# Nanobody design review: Tail fibers protein

Target, Tail fibers protein: MAIKQVKFKRLKVNAGFTLSVADGVMAIKVSETHYKVLGETGPINPVVKATKKELVWADTIMVKPWWKL

Starting nanobody, numbered sequentially: DVQLVESGGGLVNPGGSLRLSCAASGRTFSRYSMGWFRQAPGKEREFVVAISSRGRTKDAVSLEGRFTISRDNAKNTVYLQINSLRPEDTAVYYCASTFFWGARFLGNQAAYAYWGQGTLVTVSS

The predicted pose of the binder on its target:
Amino acid sequence: MAIKQVKFKRLKVNAGFTLSVADGVMAIKVSETHYKVLGETGPINPVVKATKKELVWADTIMVKPWWKL
Amino acid sequence: DVQLVESGGGLVNPGGSLRLSCAASGRTFSRYSMGWFRQAPGKEREFVVAISSRGRTKDAVSLEGRFTISRDNAKNTVYLQINSLRPEDTAVYYCASTFFWGARFLGNQAAYAYWGQGTLVTVSS
Repeated sequence: MAIKQVKFKRLKVNAGFTLSVADGVMAIKVSETHYKVLGETGPINPVVKATKKELVWADTIMVKPWWKL
Repeated sequence: DVQLVESGGGLVNPGGSLRLSCAASGRTFSRYSMGWFRQAPGKEREFVVAISSRGRTKDAVSLEGRFTISRDNAKNTVYLQINSLRPEDTAVYYCASTFFWGARFLGNQAAYAYWGQGTLVTVSS
């Protein structure tokens, strides 16, 4: 298990990630441009547009291979 | 990427027990967090129990501990043990998975990217 800081664009769709090292905000990538912020209890999970250079913390298994960027 | 197949559903008597299985395909099973959800007729899908990729479990408080999740990494399978079955447990049971590693949000169905087709459990009344 290797959680590292990566650019949002490097993540596969459906990747889980946090916006900070402290695990304060948890999210799922839903498209190449958007992610869903998780509510603890649901049902409201807002969808947010990522910035092009946004950095996140994610499991490296969910990072795209270099030839797919 | 991930395919999930539930099995073990059927007709059971009240007070009985049942074990459901969820076989996972695709990537390394040990990196998945897994959850069980259920949907009774006319109701919204609800959380039952989950196990994180790191082995931490979370269960729905309202189910009074009657539902136990376990995983077998050698078989790429997660199990749901249901004890003391009641007629209100009649539902389609769904297995779901996510690459999110933390247990805190595993009760939120929006955390899960991959879902099985479901298996029907009917408790006679």

All structures and outcomes here are computed by a structural model, so they are plausible predictions that no experiment has checked.

## The CDR1 and CDR2 edge and the CDR3 loop

The first candidate is Ser53→Thr + Ala110→Ile. In CDR2, Ser53 grazes target Met1, while Ala110 in CDR3 rests against target Lys36 and Asn45 and hydrogen-bonds to Lys36 through its backbone. Predicted affinity is lower than for the starting design, which remains the parent sequence. The model cannot place the candidate with confidence. Both side chains grow, so crowding at either site is possible.

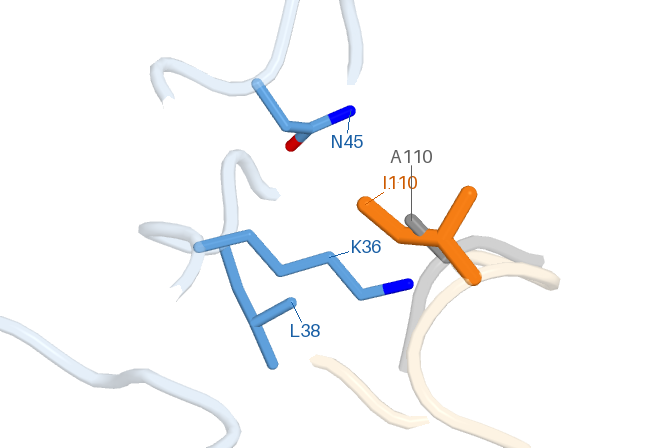
Ala110→Ile near target Lys36, Leu38 and Asn45, with the old side chain gray, the new one orange and target residues blue. Only one of the repeated predictions is pictured each time, with dashes for its possible hydrogen bonds; the discussion ignores those that don't recur across predictions.

Arg31→Ile + Tyr114→Met replaces a CDR1 arginine that forms a salt bridge with target Asp59 and lies against Met1 and Ile61, along with a CDR3 tyrosine that only brushes target Asn14. The result is a large predicted loss, with no reliable pose. Isoleucine cannot pair with a carboxylate, which makes the missing salt bridge a plausible contributor.

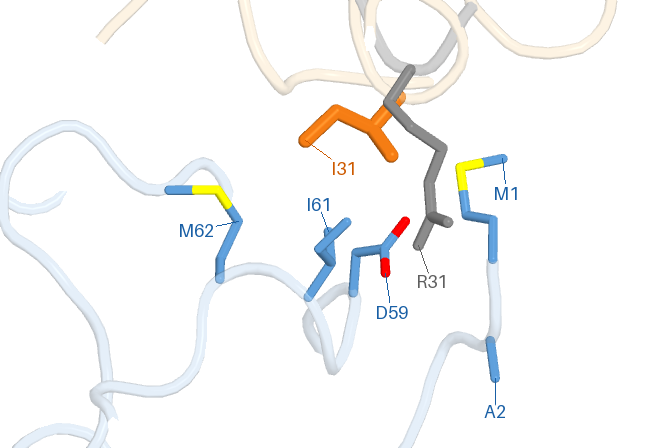
Arg31→Ile beside target Met1, Asp59 and Ile61.

Phe99→Trp + Phe105→Tyr changes two CDR3 aromatics. Phe99 touches target Met62, and Phe105 covers target Met26, Leu38, Gly39 and Glu40. The pair is expected to enhance affinity greatly and becomes the parent sequence. Trp99 keeps Met62 and adds a backbone-to-backbone hydrogen bond with target Gly16. Tyr105 keeps the old contacts and reaches target Val25, while binder Phe100 gains target Phe17. Slightly larger rings with polar groups may fit the surface better, though the credit cannot be divided between them.

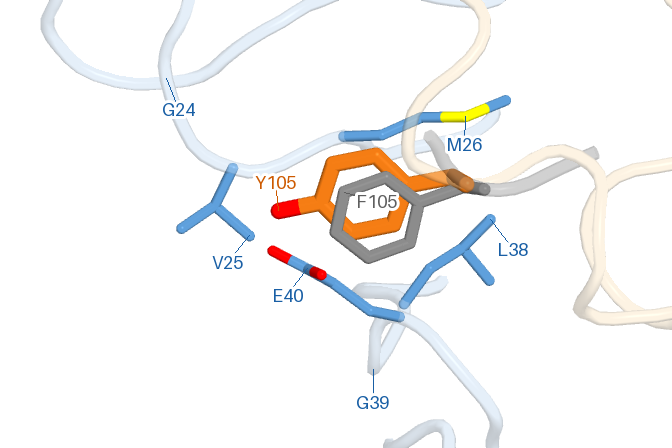
Phe105→Tyr among target Val25, Met26, Leu38, Gly39 and Glu40.

## The surface around target Met26 and Leu38

Ser53→Met + Tyr105→Thr alters the serine near target Met1 and removes the ring spanning target Val25, Met26 and Leu38 through Glu40. Predicted affinity falls sharply, and no dependable complex emerges. Threonine is probably too short to cover that surface, although the longer side chain at 53 may also interfere.

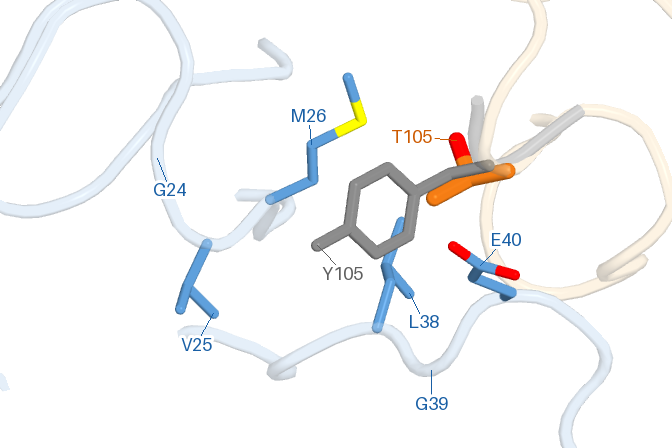
Tyr105→Thr facing target Val25, Met26, Leu38 and Glu40.

Next comes Tyr105→Asn + Tyr114→Phe. It replaces the same broad ring, plus a tyrosine that in this parent sequence both touches and hydrogen-bonds to target Asn14. These substitutions are predicted to weaken binding greatly. Asn105 touches target Met26 and hydrogen-bonds to the backbone of Leu38 and Gly39, while Phe114 hardly meets Asn14. Binder Arg104 loses its salt bridge with target Glu40, and binder Ala111 loses target Met26. The new hydrogen bonds apparently cannot make up for what is lost.

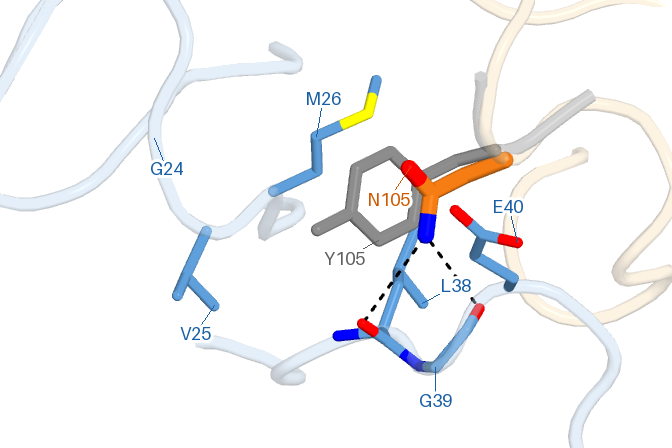
Tyr105→Asn with target Met26, Leu38, Gly39 and Glu40.

## Target Asp59 and Asn45

In Arg31→Lys + Ala110→Phe, the outgoing arginine pairs with target Asp59 and touches Met1 and Ile61, and the alanine sits against target Lys36 and Asn45. A large predicted loss follows, without a trustworthy pose. Lysine preserves the charge but lacks arginine's flat, multi-donor tip, and phenylalanine may be too bulky for the alanine's site. Either could be responsible.

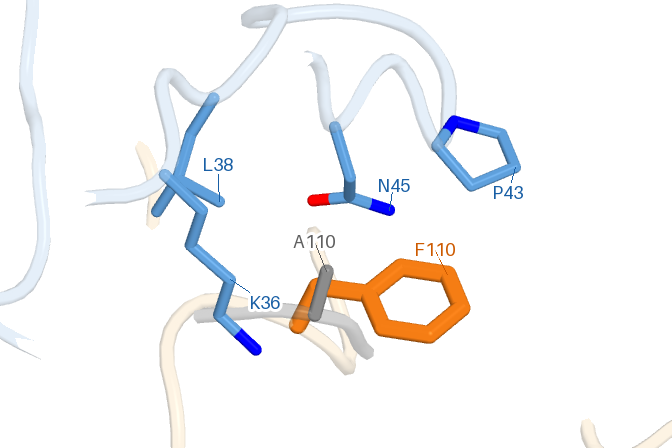
Ala110→Phe near target Lys36, Leu38, Pro43 and Asn45.

## CDR3 packing and its flanking contacts

Phe100→Asp + Tyr105→Asn removes two rings, one on target Gly16, Phe17, Thr18 and Met26 and the other on the neighboring Met26 and Leu38 patch. Predicted affinity is far lower, and the binding geometry is uncertain. Putting a charge and a small amide against this largely nonpolar surface probably costs both packing and favorable contact with water.

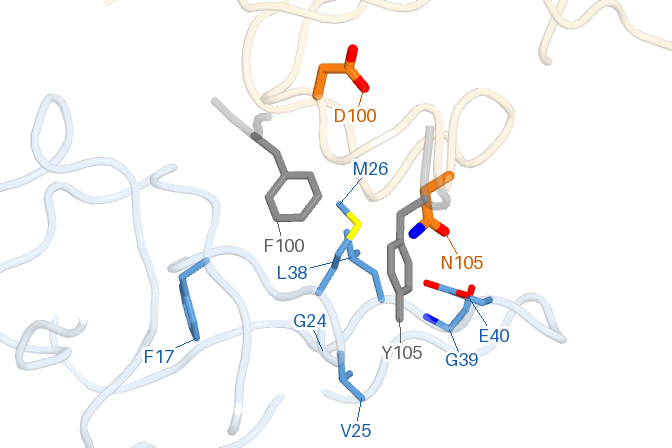
Tyr105→Asn and Phe100→Asp around target Phe17, Met26 and Leu38.

Ser53→Pro + Tyr105→Leu again changes the serine at the edge of target Met1 and the tyrosine over target Met26 and Leu38. The candidate is expected to reduce affinity greatly, and the model settles on no clear pose. Leucine is hydrophobic but lacks tyrosine's flat face and hydroxyl, while proline could distort CDR2.

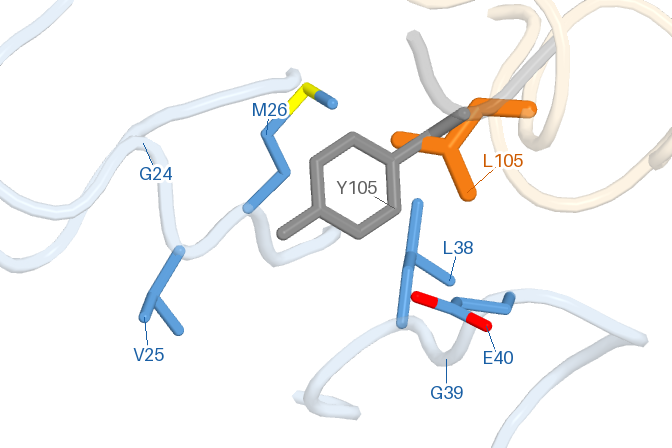
Tyr105→Leu opposite target Val25, Met26, Leu38 and Glu40.

Tyr105→Asn + Asn108→Gly takes away that ring together with an asparagine that touches target Thr41 and hydrogen-bonds to Asn45 and the Gly39 backbone. The predicted loss is large. Unlike the Asn105 candidate that retained both Phe100 and Asn108, this one has no convincing pose. That suggests Asn108 helps position the loop, which glycine cannot do through a side chain.

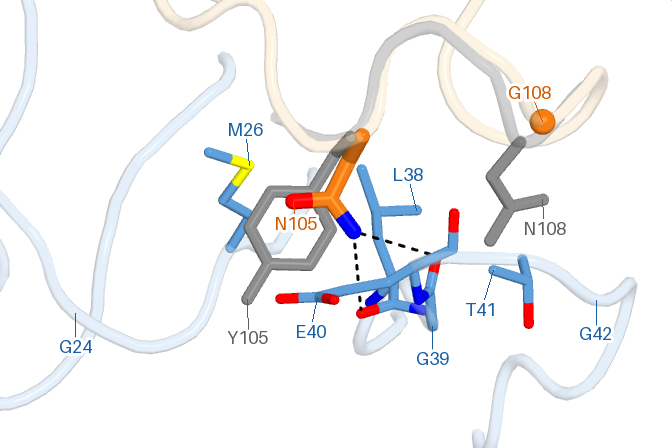
Tyr105→Asn and Asn108→Gly along target Leu38, Gly39, Glu40 and Thr41.

With Arg31→Tyr + Ala113→Phe, aromatics replace the salt-bridge partner of target Asp59 and a CDR3 alanine lying against target Asn14. Binding is predicted to be much weaker, and the nanobody cannot be placed reliably. Tyrosine offers Asp59 no positive charge, and a ring at 113 may crowd Asn14.

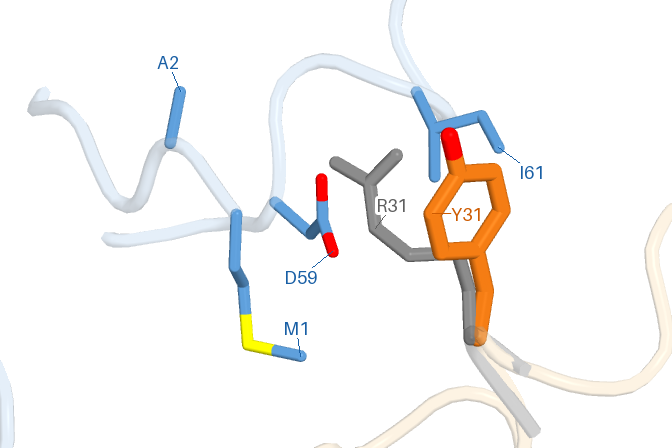
Arg31→Tyr, with the variant laid onto the parent's pose, near target Met1, Asp59 and Ile61.

## The center of the interface

Phe100→Ile + Tyr114→Asp replaces the ring on target Gly16, Phe17, Thr18 and Met26, and the tyrosine bonded to target Asn14. This brings a predicted gain, and the candidate becomes the parent sequence. Ile100 sits against target Met26, Ile28 and Leu38, while Asp114 makes no lasting target contact. Binder Trp99 gains target Asn14, and binder Trp101 exchanges target Thr18 for Gly16 and Met26, although binder Ala111 loses Met26. A compact, branched side chain may suit this hydrophobic cluster and leave room for the neighboring tryptophans. An indirect contribution from Asp114 remains possible.

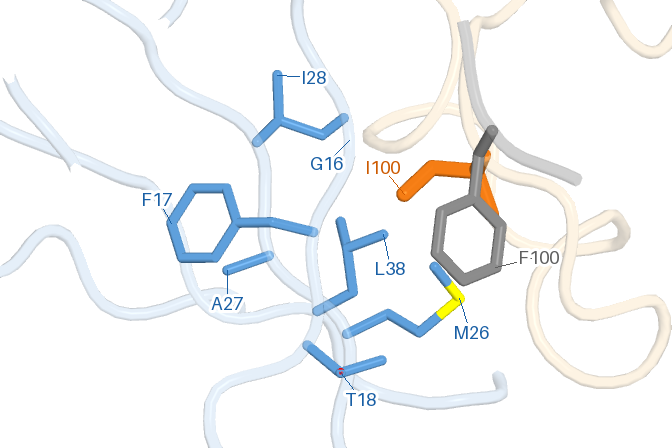
Phe100→Ile among target Phe17, Met26, Ile28 and Leu38.

Ile100→Leu + Tyr105→Phe reshapes the side chain on target Met26, Ile28 and Leu38 and removes the hydroxyl from Tyr105. In this parent sequence, the tyrosine also hydrogen-bonds to the backbone of target Gly24 and Met26. Predicted affinity is much lower. Leu100 retains the isoleucine's partners and adds target Gly16, but Phe105 loses those hydrogen bonds and target Val25. Binder Arg104 no longer bonds to target Gly24, and binder Ala111 leaves target Leu38. The hydroxyl probably matters, though leucine's different branching could contribute.

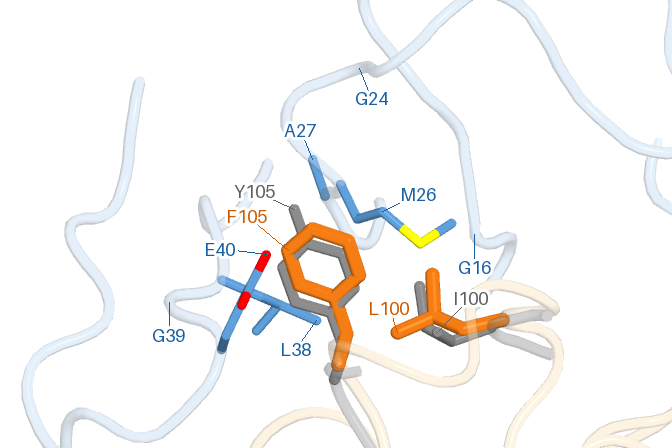
Tyr105→Phe and Ile100→Leu near target Gly16, Gly24, Met26 and Leu38.

Thr28→Leu + Ile100→Trp enlarges a CDR1 residue touching target Ile61 and the isoleucine in the hydrophobic cluster. The model predicts a large loss. Leu28 still touches Ile61, whereas Trp100 keeps target Met26 but trades Ile28 and Leu38 for Gly16 and Phe17. Binder Trp101 loses those same two residues, Trp99 shifts from target Asn14 to Ile61, and Ala111 regains target Met26. The new indole appears to compete with Trp101 for space.

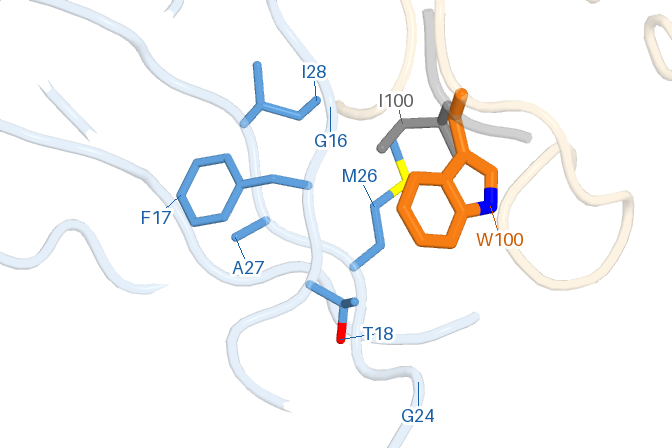
Ile100→Trp beside target Gly16, Phe17, Met26 and Ile28.

Arg54→Tyr + Tyr105→Met changes a CDR2 arginine resting on target Met1 and the tyrosine bonded to the target's Gly24 and Met26 backbone. The pair is expected to reduce affinity. Tyr54 only skims Met1. Met105 still covers target Met26, Leu38 and Glu40, but loses Val25, Gly39 and the hydrogen bonds. A flexible nonpolar chain seems to reproduce only part of tyrosine's role.

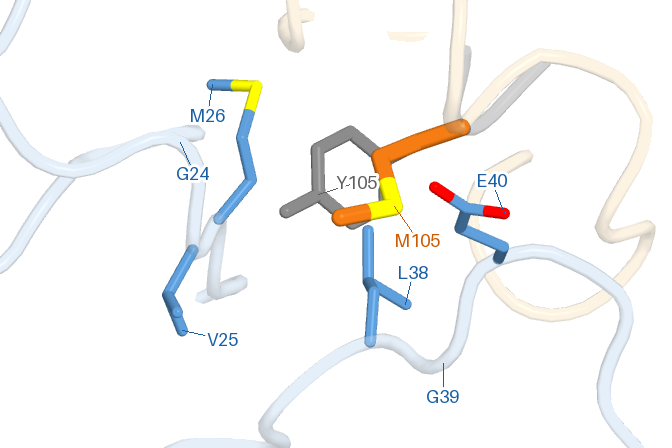
Tyr105→Met against target Met26, Leu38 and Glu40.

## CDR3 from target Met62 to Asn45

Trp99→Arg + Asn108→Gly removes the indole on target Asn14 and Met62, and the amide that engages target Gly39, Thr41 and Asn45. Predicted affinity drops steeply. Arg99 keeps only Met62, Gly108 has no persistent contact, and binder Arg104 loses its bond to the backbone of target Gly24. Giving up aromatic packing at one end of the loop and polar anchoring at the other probably loosens its fit.

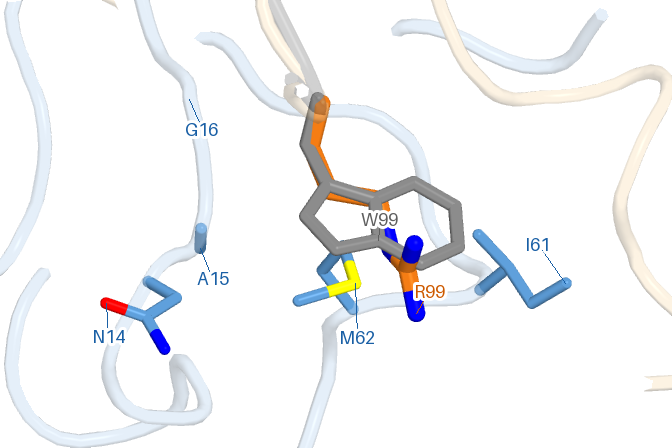
Trp99→Arg near target Asn14, Ile61 and Met62.

In Ile100→Tyr + Ala110→Gly, the outgoing isoleucine touches target Met26, Ile28 and Leu38, and the alanine touches target Lys36 and Asn45. The outcome is a predicted loss. Tyr100 retains only Met26, and Gly110 keeps just the backbone hydrogen bond to Lys36. Binder Trp101 moves from target Gly16 and Met26 back to Thr18, Trp99 shifts from target Asn14 to Ile61, and Ala111 regains Met26. The ring seems to undo the arrangement seen with isoleucine, while glycine gives up side-chain packing.

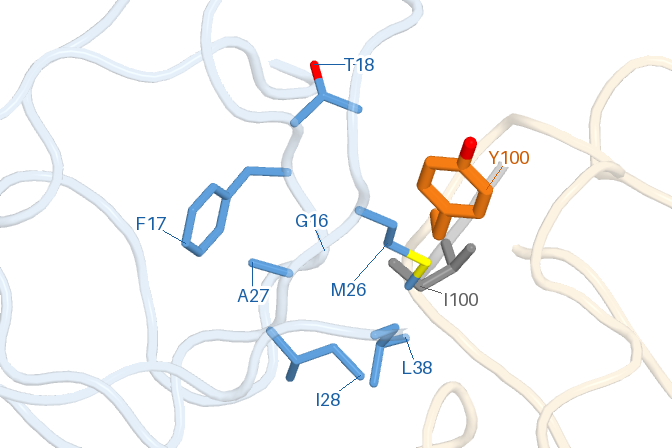
Ile100→Tyr with target Met26, Ile28 and Leu38.

Arg104→Pro + Tyr105→Arg alters adjacent CDR3 residues. Arg104 forms a salt bridge with target Glu40, both residues hydrogen-bond to the backbone of target Gly24, and Tyr105 also grips target Met26. The substitutions are predicted to weaken binding. Pro104 scarcely reaches Glu40. Arg105 lies along target Leu38 through Glu40 and bonds to the Leu38 backbone, but loses Gly24, Val25 and Met26. Moving the arginine along by one position does not restore the salt bridge, which may explain part of the loss.

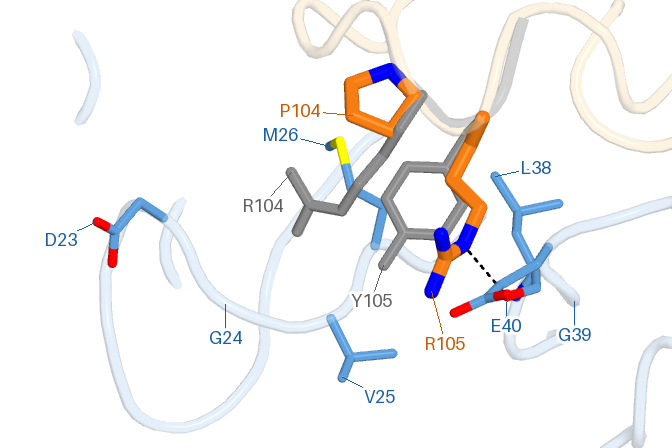
Tyr105→Arg and Arg104→Pro around target Gly24, Met26, Leu38 and Glu40.

Ile100→Val + Ala110→Val trims the side chain on target Met26, Ile28 and Leu38 and enlarges the one on target Lys36 and Asn45. Predicted affinity is higher, so both substitutions are carried forward. Val100 keeps Met26 and Leu38, while Val110 touches Leu38 and Asn45 and gives up Lys36, including the backbone hydrogen bond. Binder Trp99 gains target Ile61. The valines may fit together around Leu38, though neither is tested alone, and these contacts do not explain why the earlier Ile110 candidate fares differently.

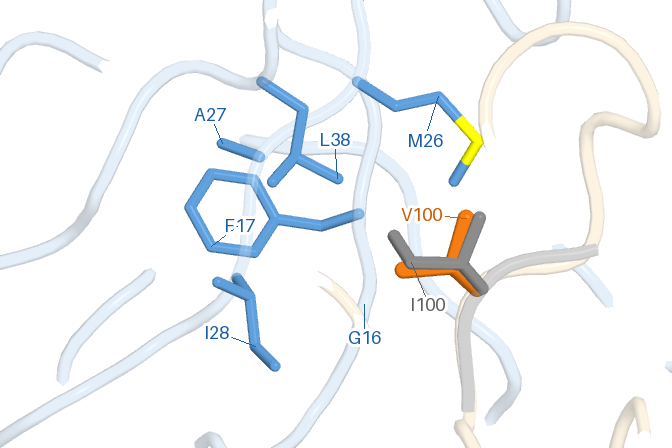
Ile100→Val near target Met26, Ile28 and Leu38.

## What the target asks of a binder

The best design overall carries Phe99→Trp + Phe100→Val + Phe105→Tyr + Ala110→Val + Tyr114→Asp. Its modelled interface is confident, and its predicted affinity is far higher than that of the starting design.

Final sequence: DVQLVESGGGLVNPGGSLRLSCAASGRTFSRYSMGWFRQAPGKEREFVVAISSRGRTKDAVSLEGRFTISRDNAKNTVYLQINSLRPEDTAVYYCASTWVWGARYLGNQVAYADWGQGTLVTVSS

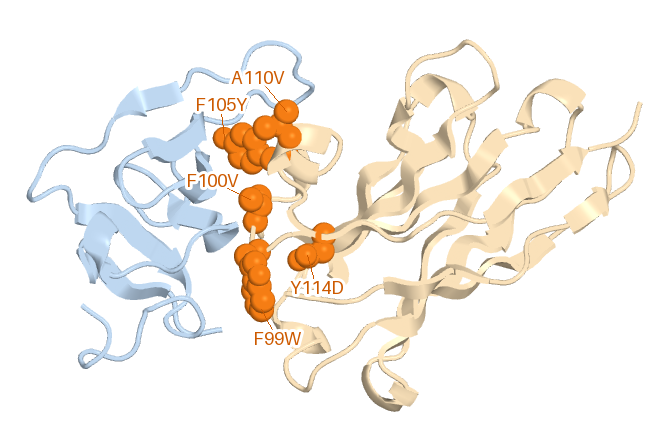
The whole final complex, with the target pale blue, the binder pale orange and side chains that differ from the start as orange spheres.

The predictions favor a hydrophobic CDR3 core held in place by polar contacts. Binder Trp99 spans target Asn14, Ala15, Ile61 and Met62. Binder Trp101, which is never substituted, covers target Met1, Ile3, Gly16, Phe17, Met26 and Ala58. Between them, position 100 does best with valine or isoleucine against target Met26 and Leu38. Position 105 favors tyrosine, which combines a broad face over target Met26 and Leu38 through Glu40 with a hydrogen bond to the Met26 backbone. Valine at 110 and alanine at 111 add compact packing on target Leu38.

Around this core, the model favors keeping binder Arg31 paired with target Asp59, Arg104 paired with target Glu40, and Asn108 bonded to target Gly39 and Asn45. Position 114 appears not to need a target contact.

The predictions argue against replacing Tyr105, removing those polar anchors, putting aspartate or a large ring at 100, or placing phenylalanine at 110 or 113. No candidate that changes CDR1 or CDR2 brings a predicted gain. Because substitutions always come in pairs, each preference for a single position remains an inference.